User: The target is a bacterial cytokinin riboside 5'-monophosphate phosphoribohydrolase.

Target sequence: MSEAEHKEALRHESWRVFRIMSEFVDAIDTMTRIEPAVSVFGSARTPPEDRYYQLAVDCGRKLVKKDFAVITGGGPGIMEAANKGAIEADGTSVGLNISLPMEQMPNPYQNVELDFRYFFIRKVMFVKYARGFIIFPGGFGTMDEFFESLTLIQTLKIVPFPVVLVGSDFWSGLLDWMRKVMDEKFHTISPTDFDLFHLTDDVDEAVNIVYETHIGKRKVAESLPRFDHDEEVRTGEGTRGGIKPRKHGLSRRQHELGQDDQAI

Starting minibinder: DDDDDEEAKKTAKELKKLIKKIAGNDTEGFVKKLEELLENPTERNFRELMFLALVKYRFADDKDLIKVLYKISKIYMLKR

This is the structural model for those sequences.
């Protein structure tokens, strides 16, 4: 590498760091105003007439009735449905959209709209402001978020949050395989790792699991170690990084400055 | 240069102190990742440390977390 090429590479790296910081600060400034929230995941391909689309609309509505903002990836299908339910309930409806050339337009049911070039920043925003994940049937992106949530709790030892899978006819085969193969045959997970998530066919139950955990009436799992945050919530001394009621959502538009960097 | 390395080590010390303030005794995983960034300042290690800070300490005051992000970025830029 020539001296000139090396110097140009260093300048390029510096601009990338500033762009990353700018995107983080802009996202945090917007998202800090909308907590508490729940992230809802599922297939981008689920049509409006599908039962799971209709259940996701109901889920979004019920989350708002519990004073949660609804966070999705901003796309069609289940994401659109959850955002639609939040809008119908006059709540905060957040889309964490992707700013790639092949990106579809944001679904029309977002009153808080963020655009991300850096996927890892977007992944942070799904978790940081969420009090739980509700996960409908989906594809690889949905599986990515499901397994990432388990890795965060199990391996990175974050303060746990409820992860609720909706749709036993979709999820049961995967969970059966995980139990039979990962746990029983290969021993790459433990029986208590199945305590990290819930499976239900009932959207009211899904919403209540997240809500009860949020207000300190339910543990994520008995097998998890206690955390300082959990102890403070259980003592009832007030909201110290726990419950922060939001009065209403604000429609926000988040723009990235033009850049040639790639997302993760 | 030697001044950049010394400044990065000073900034890392300040960052550890800030994380201790935010997280009390729950700092081991973060500190391990920070040392990995100091030893091997790759963009992957930089992004992973920022991700860990915001996700693991998500209940901390966002103003403190922005200071954490700033210090991580400063260390990365000094060490790369």
């Amino acid at each position: 590498m020539s001296e000139a090429e090396h110097k140009e590479a260093l300048r390029h790296e510096s601009w990338r760091v500033f762009r990353i910081m700018s995107e983080f600060v802009d996202a945090i400034d917007t998202m800090t105003r909308i907590e508490p929230a729940v992230s809802v995941f599922g297939s981008a391909r689920t049509p409006p007439e599908d039962r799971y689309y209709q259940l996701a609309v109901d889920c979004g509505r019920k989350l708002v009735k519990k004073d949660f903002a609804v966070i999705t990836g901003g796309g069609p299908g289940i994401m659109e449905a959850a955002n639609k339910g939040a809008i119908e309930a006059d709540g905060t409806s957040v889309g964490l959209n992707i700013s790639l050339p092949m990106e579809q337009m944001p679904n029309p049911y977002q009153n808080v709209e963020l655009d991300f070039r850096y996927f890892f920043i977007r992944k942070v925003m799904f978790v940081k402001y969420a009090r739980g994940f509700i996960i409908f049937p989906g594809g690889f992106g949905t599986m990515d978020e499901f397994f990432e949530s388990l890795t965060l709790i199990q391996t990175l030892k974050i303060v746990p949050f409820p992860v609720v899978l909706v749709g036993s006819d979709f999820w049961s085969g995967l969970l059966d395989w995980m139990r039979k193969v990962m746990d029983e045959k290969f021993h790459t997970i433990s029986p208590t790792d199945f305590d990290l998530f819930h499976l239900t066919d009932d959207v009211d139950e899904a919403v209540n699991i997240v809500y009860e955990t949020h207000i300190g009436k339910r543990k994520v799992a008995e097998s998890l170690p206690r955390f300082d945050h959990d102890e403070e919530v259980r003592t009832g001394e007030g909201t110290r990084g726990g419950i922060k009621p939001r009065k209403h959502g604000l429609s926000r538009r988040q723009h990235e400055l033009g850049q040639d960097d790639q997302a993760i | 240069d030697d001044d950049d390395d010394e400044e990065a080590k000073k900034t890392a010390k300040e960052l550890k102190k800030l994380i201790k303030k935010i997280a009390g005794n729950d700092t081991e995983g973060f500190v391990k990742k920070l040392e990995e960034l100091l030893e091997n300042p790759t963009e992957r290690n930089f992004r992973e440390l920022m991700f860990l800070a915001l996700v693991k300490y998500r209940f901390a005051d966002d103003k403190d977390l922005i200071k954490v992000l700033y210090k991580i970025s400063k260390i990365y830029m000094l060490k790369r």

Expert: All structures and binding effects discussed here are predicted, not measured.

User: What happens if the binder takes Val55 to Ala, Lys56 to Glu, Phe59 to Asp and Met77 to Arg?

Expert: This mutant is predicted to diminish binding sharply, leaving no reliable pose. Originally, Val55 nestles among target Val124, Val127, Leu152 and Ile158, Lys56 hydrogen-bonds to the target backbone, Phe59 touches Val159, and Met77 touches Val17. Lost nonpolar packing may matter, but no single substitution can be blamed. The starting design remains the template.

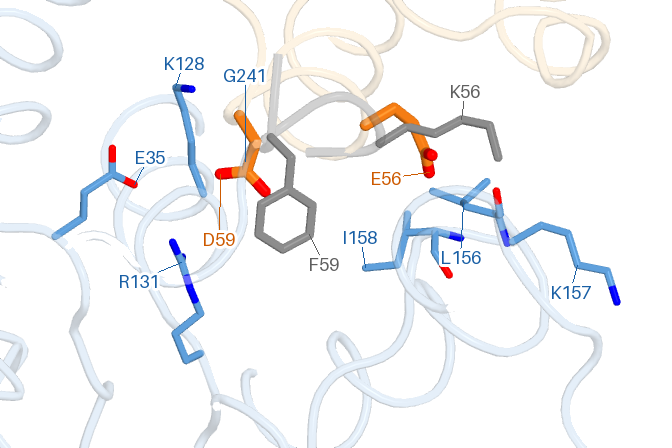
Phe59 to Asp and Lys56 to Glu near target Arg131, Leu156 and Lys157, with old side chains gray, new ones orange and target residues blue. Here and below, any dashes link polar atoms that lie close in one sampled model; a bond that most other predictions lack is treated as absent in the text.

User: What about Val55 to Trp alone, in helix 3?

Expert: It is expected to hurt badly, and no convincing pose emerges. The hydrophobic hollow around the valine probably cannot accommodate an indole ring.

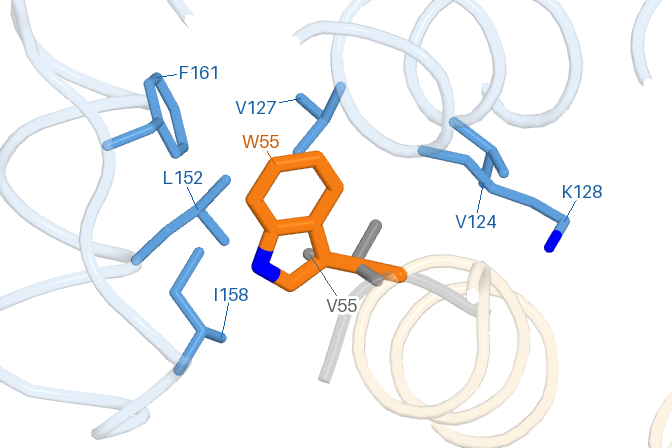
Val55 to Trp among target Val124, Val127, Leu152 and Ile158.

User: And Gly29 to Gln, Glu43 to Met, Arg47 to Glu and Leu54 to Met?

Expert: Together they are predicted to boost binding, so this mutant becomes the template. The pose shifts, and Gln29 gains a hydrogen bond to the backbone of target Thr155. Met43 packs against target Arg16 and removes an acid from beside Glu13, while Glu47 takes over the salt bridge to Arg16. Met54 keeps leucine's contacts with target Phe24, Val124 and Lys128 and adds Ile28. Any of these could contribute.

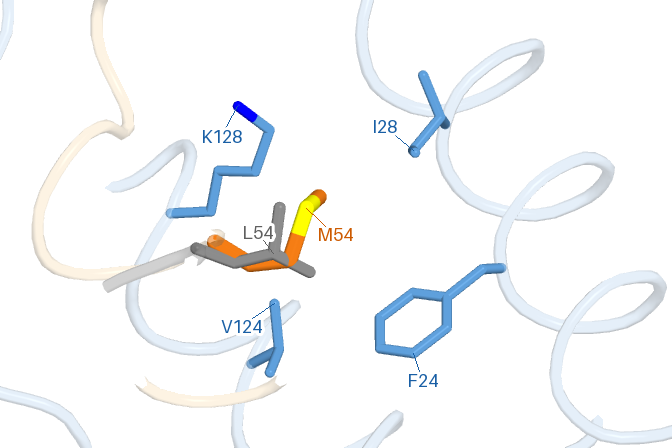
Leu54 to Met among target Phe24, Ile28, Val124 and Lys128.

User: What if we revert just Met43 to Glu?

Expert: Binding is predicted to diminish greatly, with no dependable pose. Methionine's packing on target Arg16 is given up, and an acid returns near target Glu13. The starting design accommodates Glu43 alongside Arg47, so the trouble may be crowding of negative charge now that binder Glu47 sits a helical turn away.

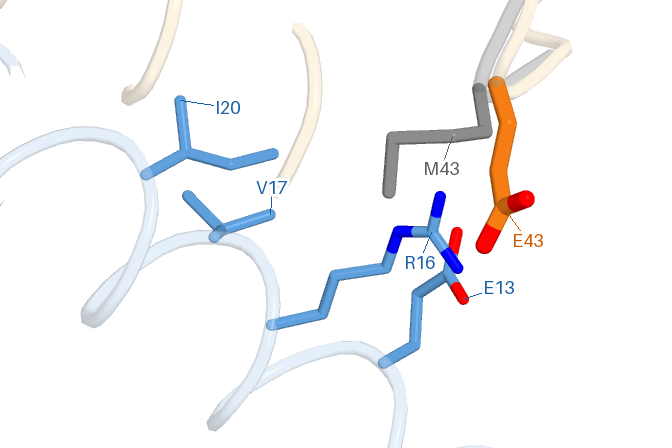
Met43 to Glu near target Glu13, Arg16 and Val17.

User: How about Val55 to Asn, Phe59 to Arg, Ala60 to Gly and Tyr76 to Phe?

Expert: The combination is expected to hurt severely and yields no trustworthy pose. Polar groups replace the nonpolar side chains of Val55 and Phe59, Gly60 may loosen the loop, and Phe76 lacks the hydroxyl for bonding to target Glu13. Their effects cannot be separated.

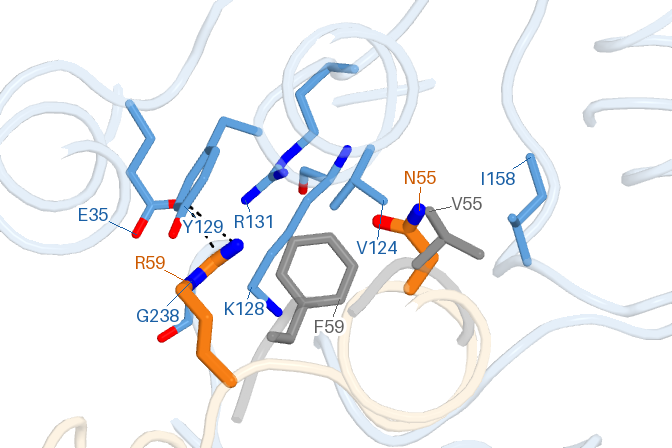
Phe59 to Arg and Val55 to Asn near target Val124, Arg131 and Ile158.

User: What does Arg58 to Lys do, in the loop after helix 3?

Expert: Although it keeps the charge, it is predicted to diminish binding a great deal. Arginine hydrogen-bonds to the backbone of target Lys128, Ala130 and Val159, whereas lysine merely rests against Val159 in a shifted pose. The guanidinium group's spread of donors seems to matter more than charge alone.

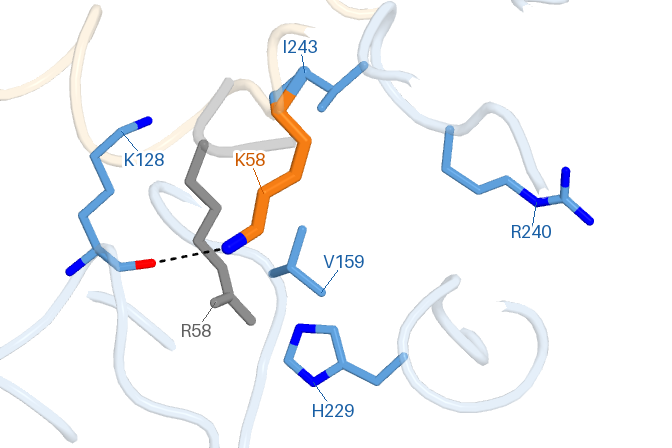
Arg58 to Lys near target Lys128 and Val159, with the old binder laid onto the new pose.

User: And Phe51 to Glu, midway along helix 3?

Expert: That is expected to hurt. Phenylalanine lies against target Lys123, Val124 and Leu152. Glutamate retains only the Val124 contact and approaches target Glu148, so lost packing and charge repulsion probably both count against it.

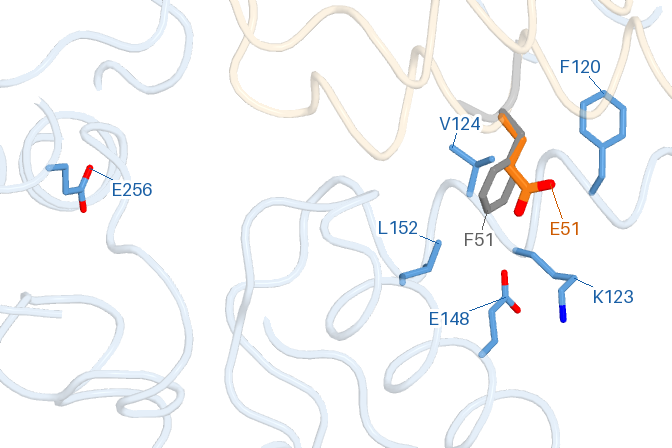
Phe51 to Glu near target Lys123, Val124, Glu148 and Leu152.

User: What about Lys21 to Pro, in helix 1?

Expert: It is predicted to diminish binding drastically, and no clear pose forms. Lys21 has no lasting contact with the target, so contacts do not explain this. Proline lacks a backbone NH and may disrupt the binder's own helix.

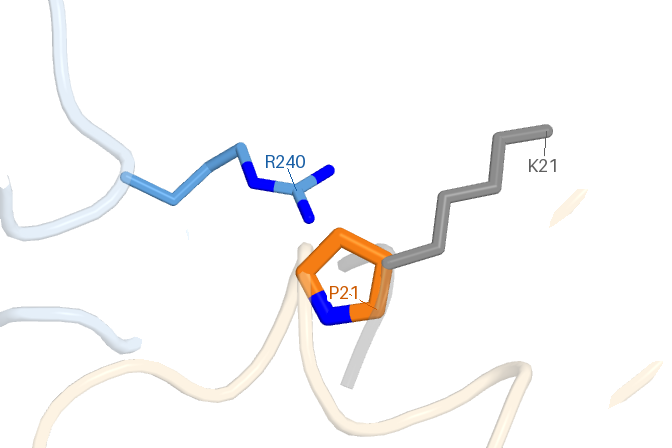
Lys21 to Pro with target Arg240.

User: How does Leu69 to Trp fare, in helix 4?

Expert: The substitution is expected to hurt greatly, with no reliable placement on the target. Leucine fits against target Met21 and Phe24, where tryptophan is probably too bulky.

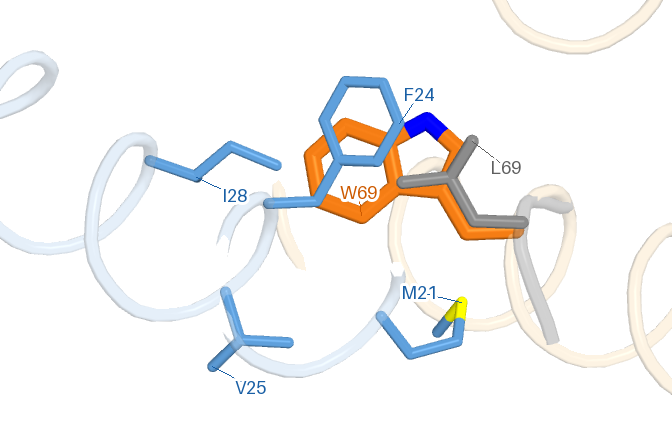
Leu69 to Trp beside target Met21, Phe24, Val25 and Ile28.

User: And Arg58 to Tyr?

Expert: Binding is predicted to diminish steeply, leaving the pose unresolved. Like lysine, tyrosine presumably cannot reproduce arginine's hydrogen bonds to the target backbone.

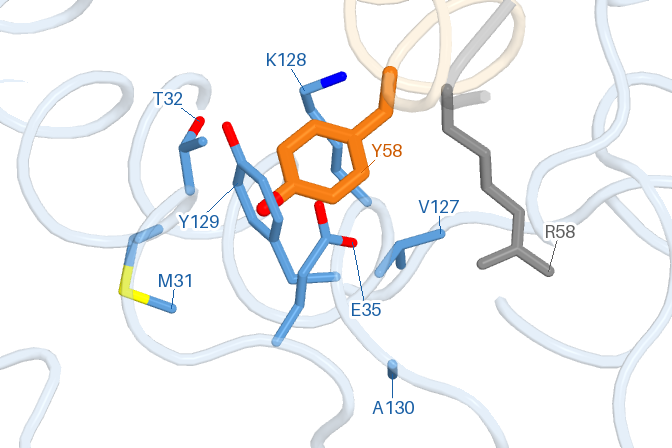
Arg58 to Tyr near target Lys128, Tyr129 and Ala130.

User: What about Gln29 to Ser, Ala60 to Lys, Asp61 to Glu and Arg80 to Lys?

Expert: This mutant is expected to hurt considerably. Ser29 loses the hydrogen bond to target Thr155, and Lys80 only grazes target Glu13, where arginine forms a salt bridge. Lys60 just brushes the target, and Glu61, like the aspartate, makes no stable contact. The pose also shifts, costing binder Arg58 part of its hydrogen bonding. No one substitution stands out as the cause.

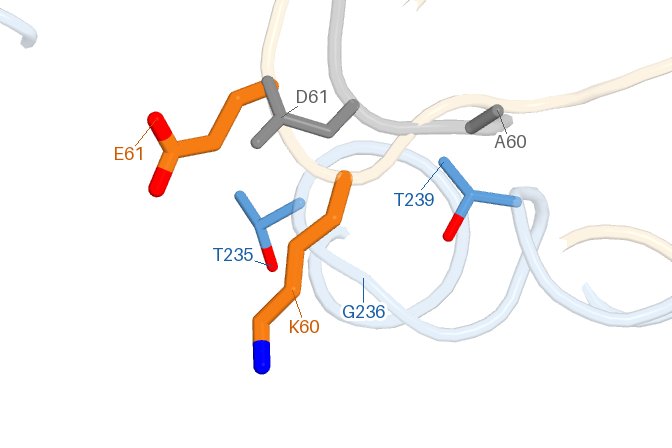
Ala60 to Lys and Asp61 to Glu near target Thr235, Gly236 and Thr239, with the old binder laid onto the new pose.

User: Suppose we combine Asn25 to Gln, Gln29 to Tyr, Phe51 to Trp and Met77 to Phe?

Expert: The set is predicted to diminish binding markedly, without a credible pose. Asn25 has no regular target partner, but the other positions touch target Thr155, Val124 and Val17, respectively. Larger rings there may crowd the interface, though none is tested alone.

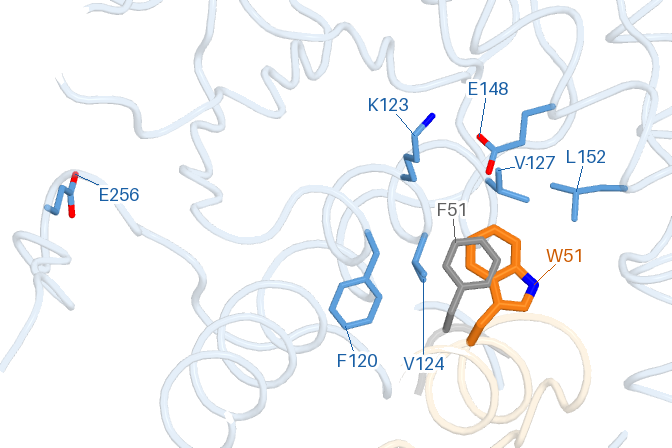
Phe51 to Trp near target Lys123, Val124 and Leu152.

User: And Lys20 to Arg, in helix 1?

Expert: It is expected to make little difference, and the template stays as it is. Neither side chain steadily touches the target, and both are positively charged and comfortable in a helix.

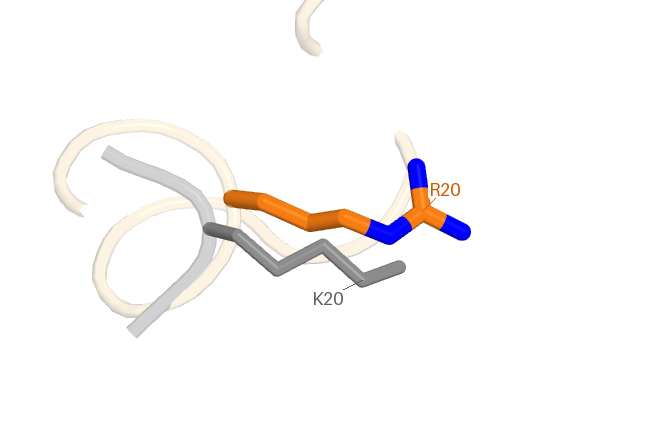
Lys20 to Arg, with no target residue near enough to be drawn.

User: How about Gln29 to Leu, Phe51 to Tyr, Lys56 to Asp and Ser73 to Leu?

Expert: These are expected to hurt substantially. Tyr51 gains a hydrogen bond to target Glu148 but leaves Leu152. Leu29 and Asp56 give up hydrogen bonds to the target's 155–157 stretch, and Leu73 moves from target Met21 to Val17. In the shifted pose, binder Val55 also loses Val127 and Ile158. The new bond apparently cannot offset these combined losses.

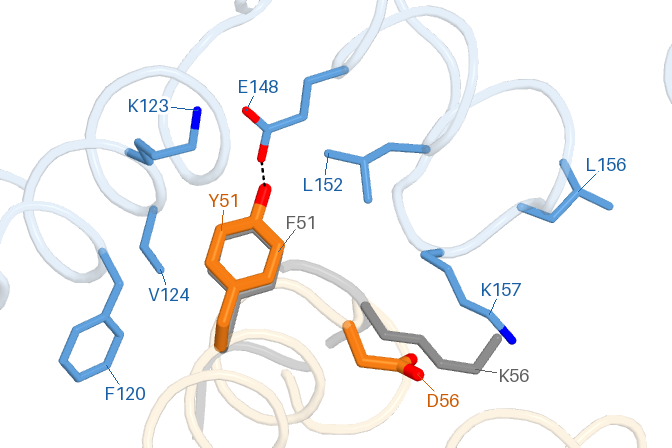
Phe51 to Tyr and Lys56 to Asp near target Glu148, Leu152, Leu156 and Lys157.

User: What does Phe46 to Val do, in helix 3?

Expert: It is predicted to diminish binding heavily. The ring reaches target Val17 and Ile20, while valine holds neither, probably because it is too short. The pose shifts, and binder Met50, Val55 and Arg58 lose contacts too.

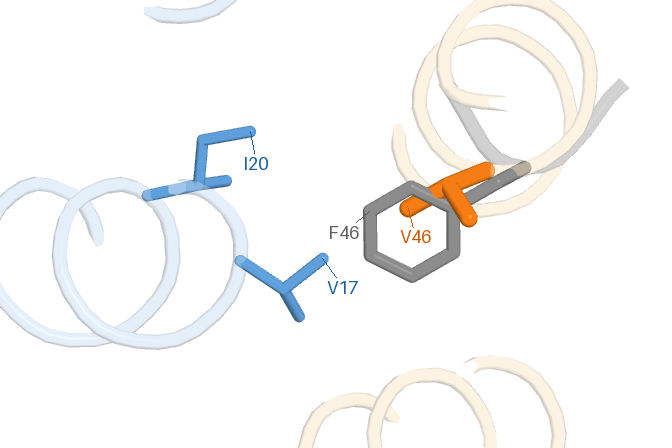
Phe46 to Val beside target Val17 and Ile20.

User: And Asp62 to Pro, at the start of helix 4?

Expert: This is expected to help, and the mutant becomes the template. Aspartate packs against target Ile28, hydrogen-bonds to Thr32 and forms a salt bridge with Lys128, while proline only skims Ile28 and Thr32. Those losses do not explain a gain. Proline often suits a helix's first turn and may steady the adjoining loop. Nearby, binder Met54 gains a backbone hydrogen bond to Lys128, and Arg58 trades packing on Phe161 for Ile158 and no longer sits near the like charge of Arg131.

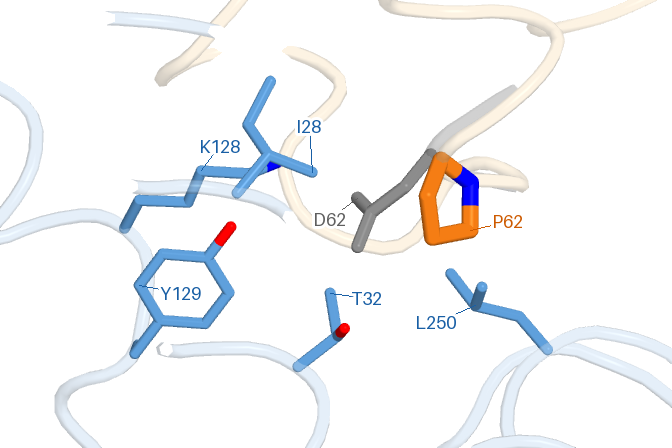
Asp62 to Pro near target Ile28, Thr32 and Lys128.

User: Which design is best overall, and what does this target want?

Expert: The best carries Gly29 to Gln, Glu43 to Met, Arg47 to Glu, Leu54 to Met and Asp62 to Pro. It is predicted to bind far better than the starting design, with a confidently modelled interface.

Final sequence: DDDDDEEAKKTAKELKKLIKKIAGNDTEQFVKKLEELLENPTMRNFEELMFLAMVKYRFADPKDLIKVLYKISKIYMLKR

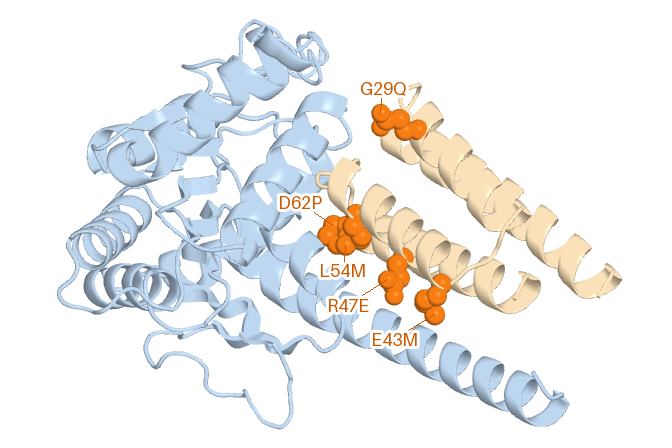
The final complex, with the target pale blue, the binder pale orange and side chains that differ from the start as orange spheres.

The predictions favor a closely fitted hydrophobic face on binder helices 3 and 4. That means Phe46 against target Val17 and Ile20, Phe51 against Val124 and Leu152, compact Val55 by Val127 and Ile158, and Met50, Met54 and Leu69 around Phe24.

Among polar contacts, they favor arginine at binder position 58 to grip the target backbone, and neutral Met43 paired with Glu47 at target Arg16. The best design also keeps binder Gln29 and Lys56 bonded to the target's 155–157 stretch and Tyr76 and Arg80 paired with Glu13, though none of these is tested alone. Proline suits position 62, where helix 4 begins.

The predictions argue against tryptophan at 55 or 69, shrinking Phe46, replacing Arg58 even with lysine, proline at 21 in helix 1, and glutamate at 43 or 51, close to the target's own acids.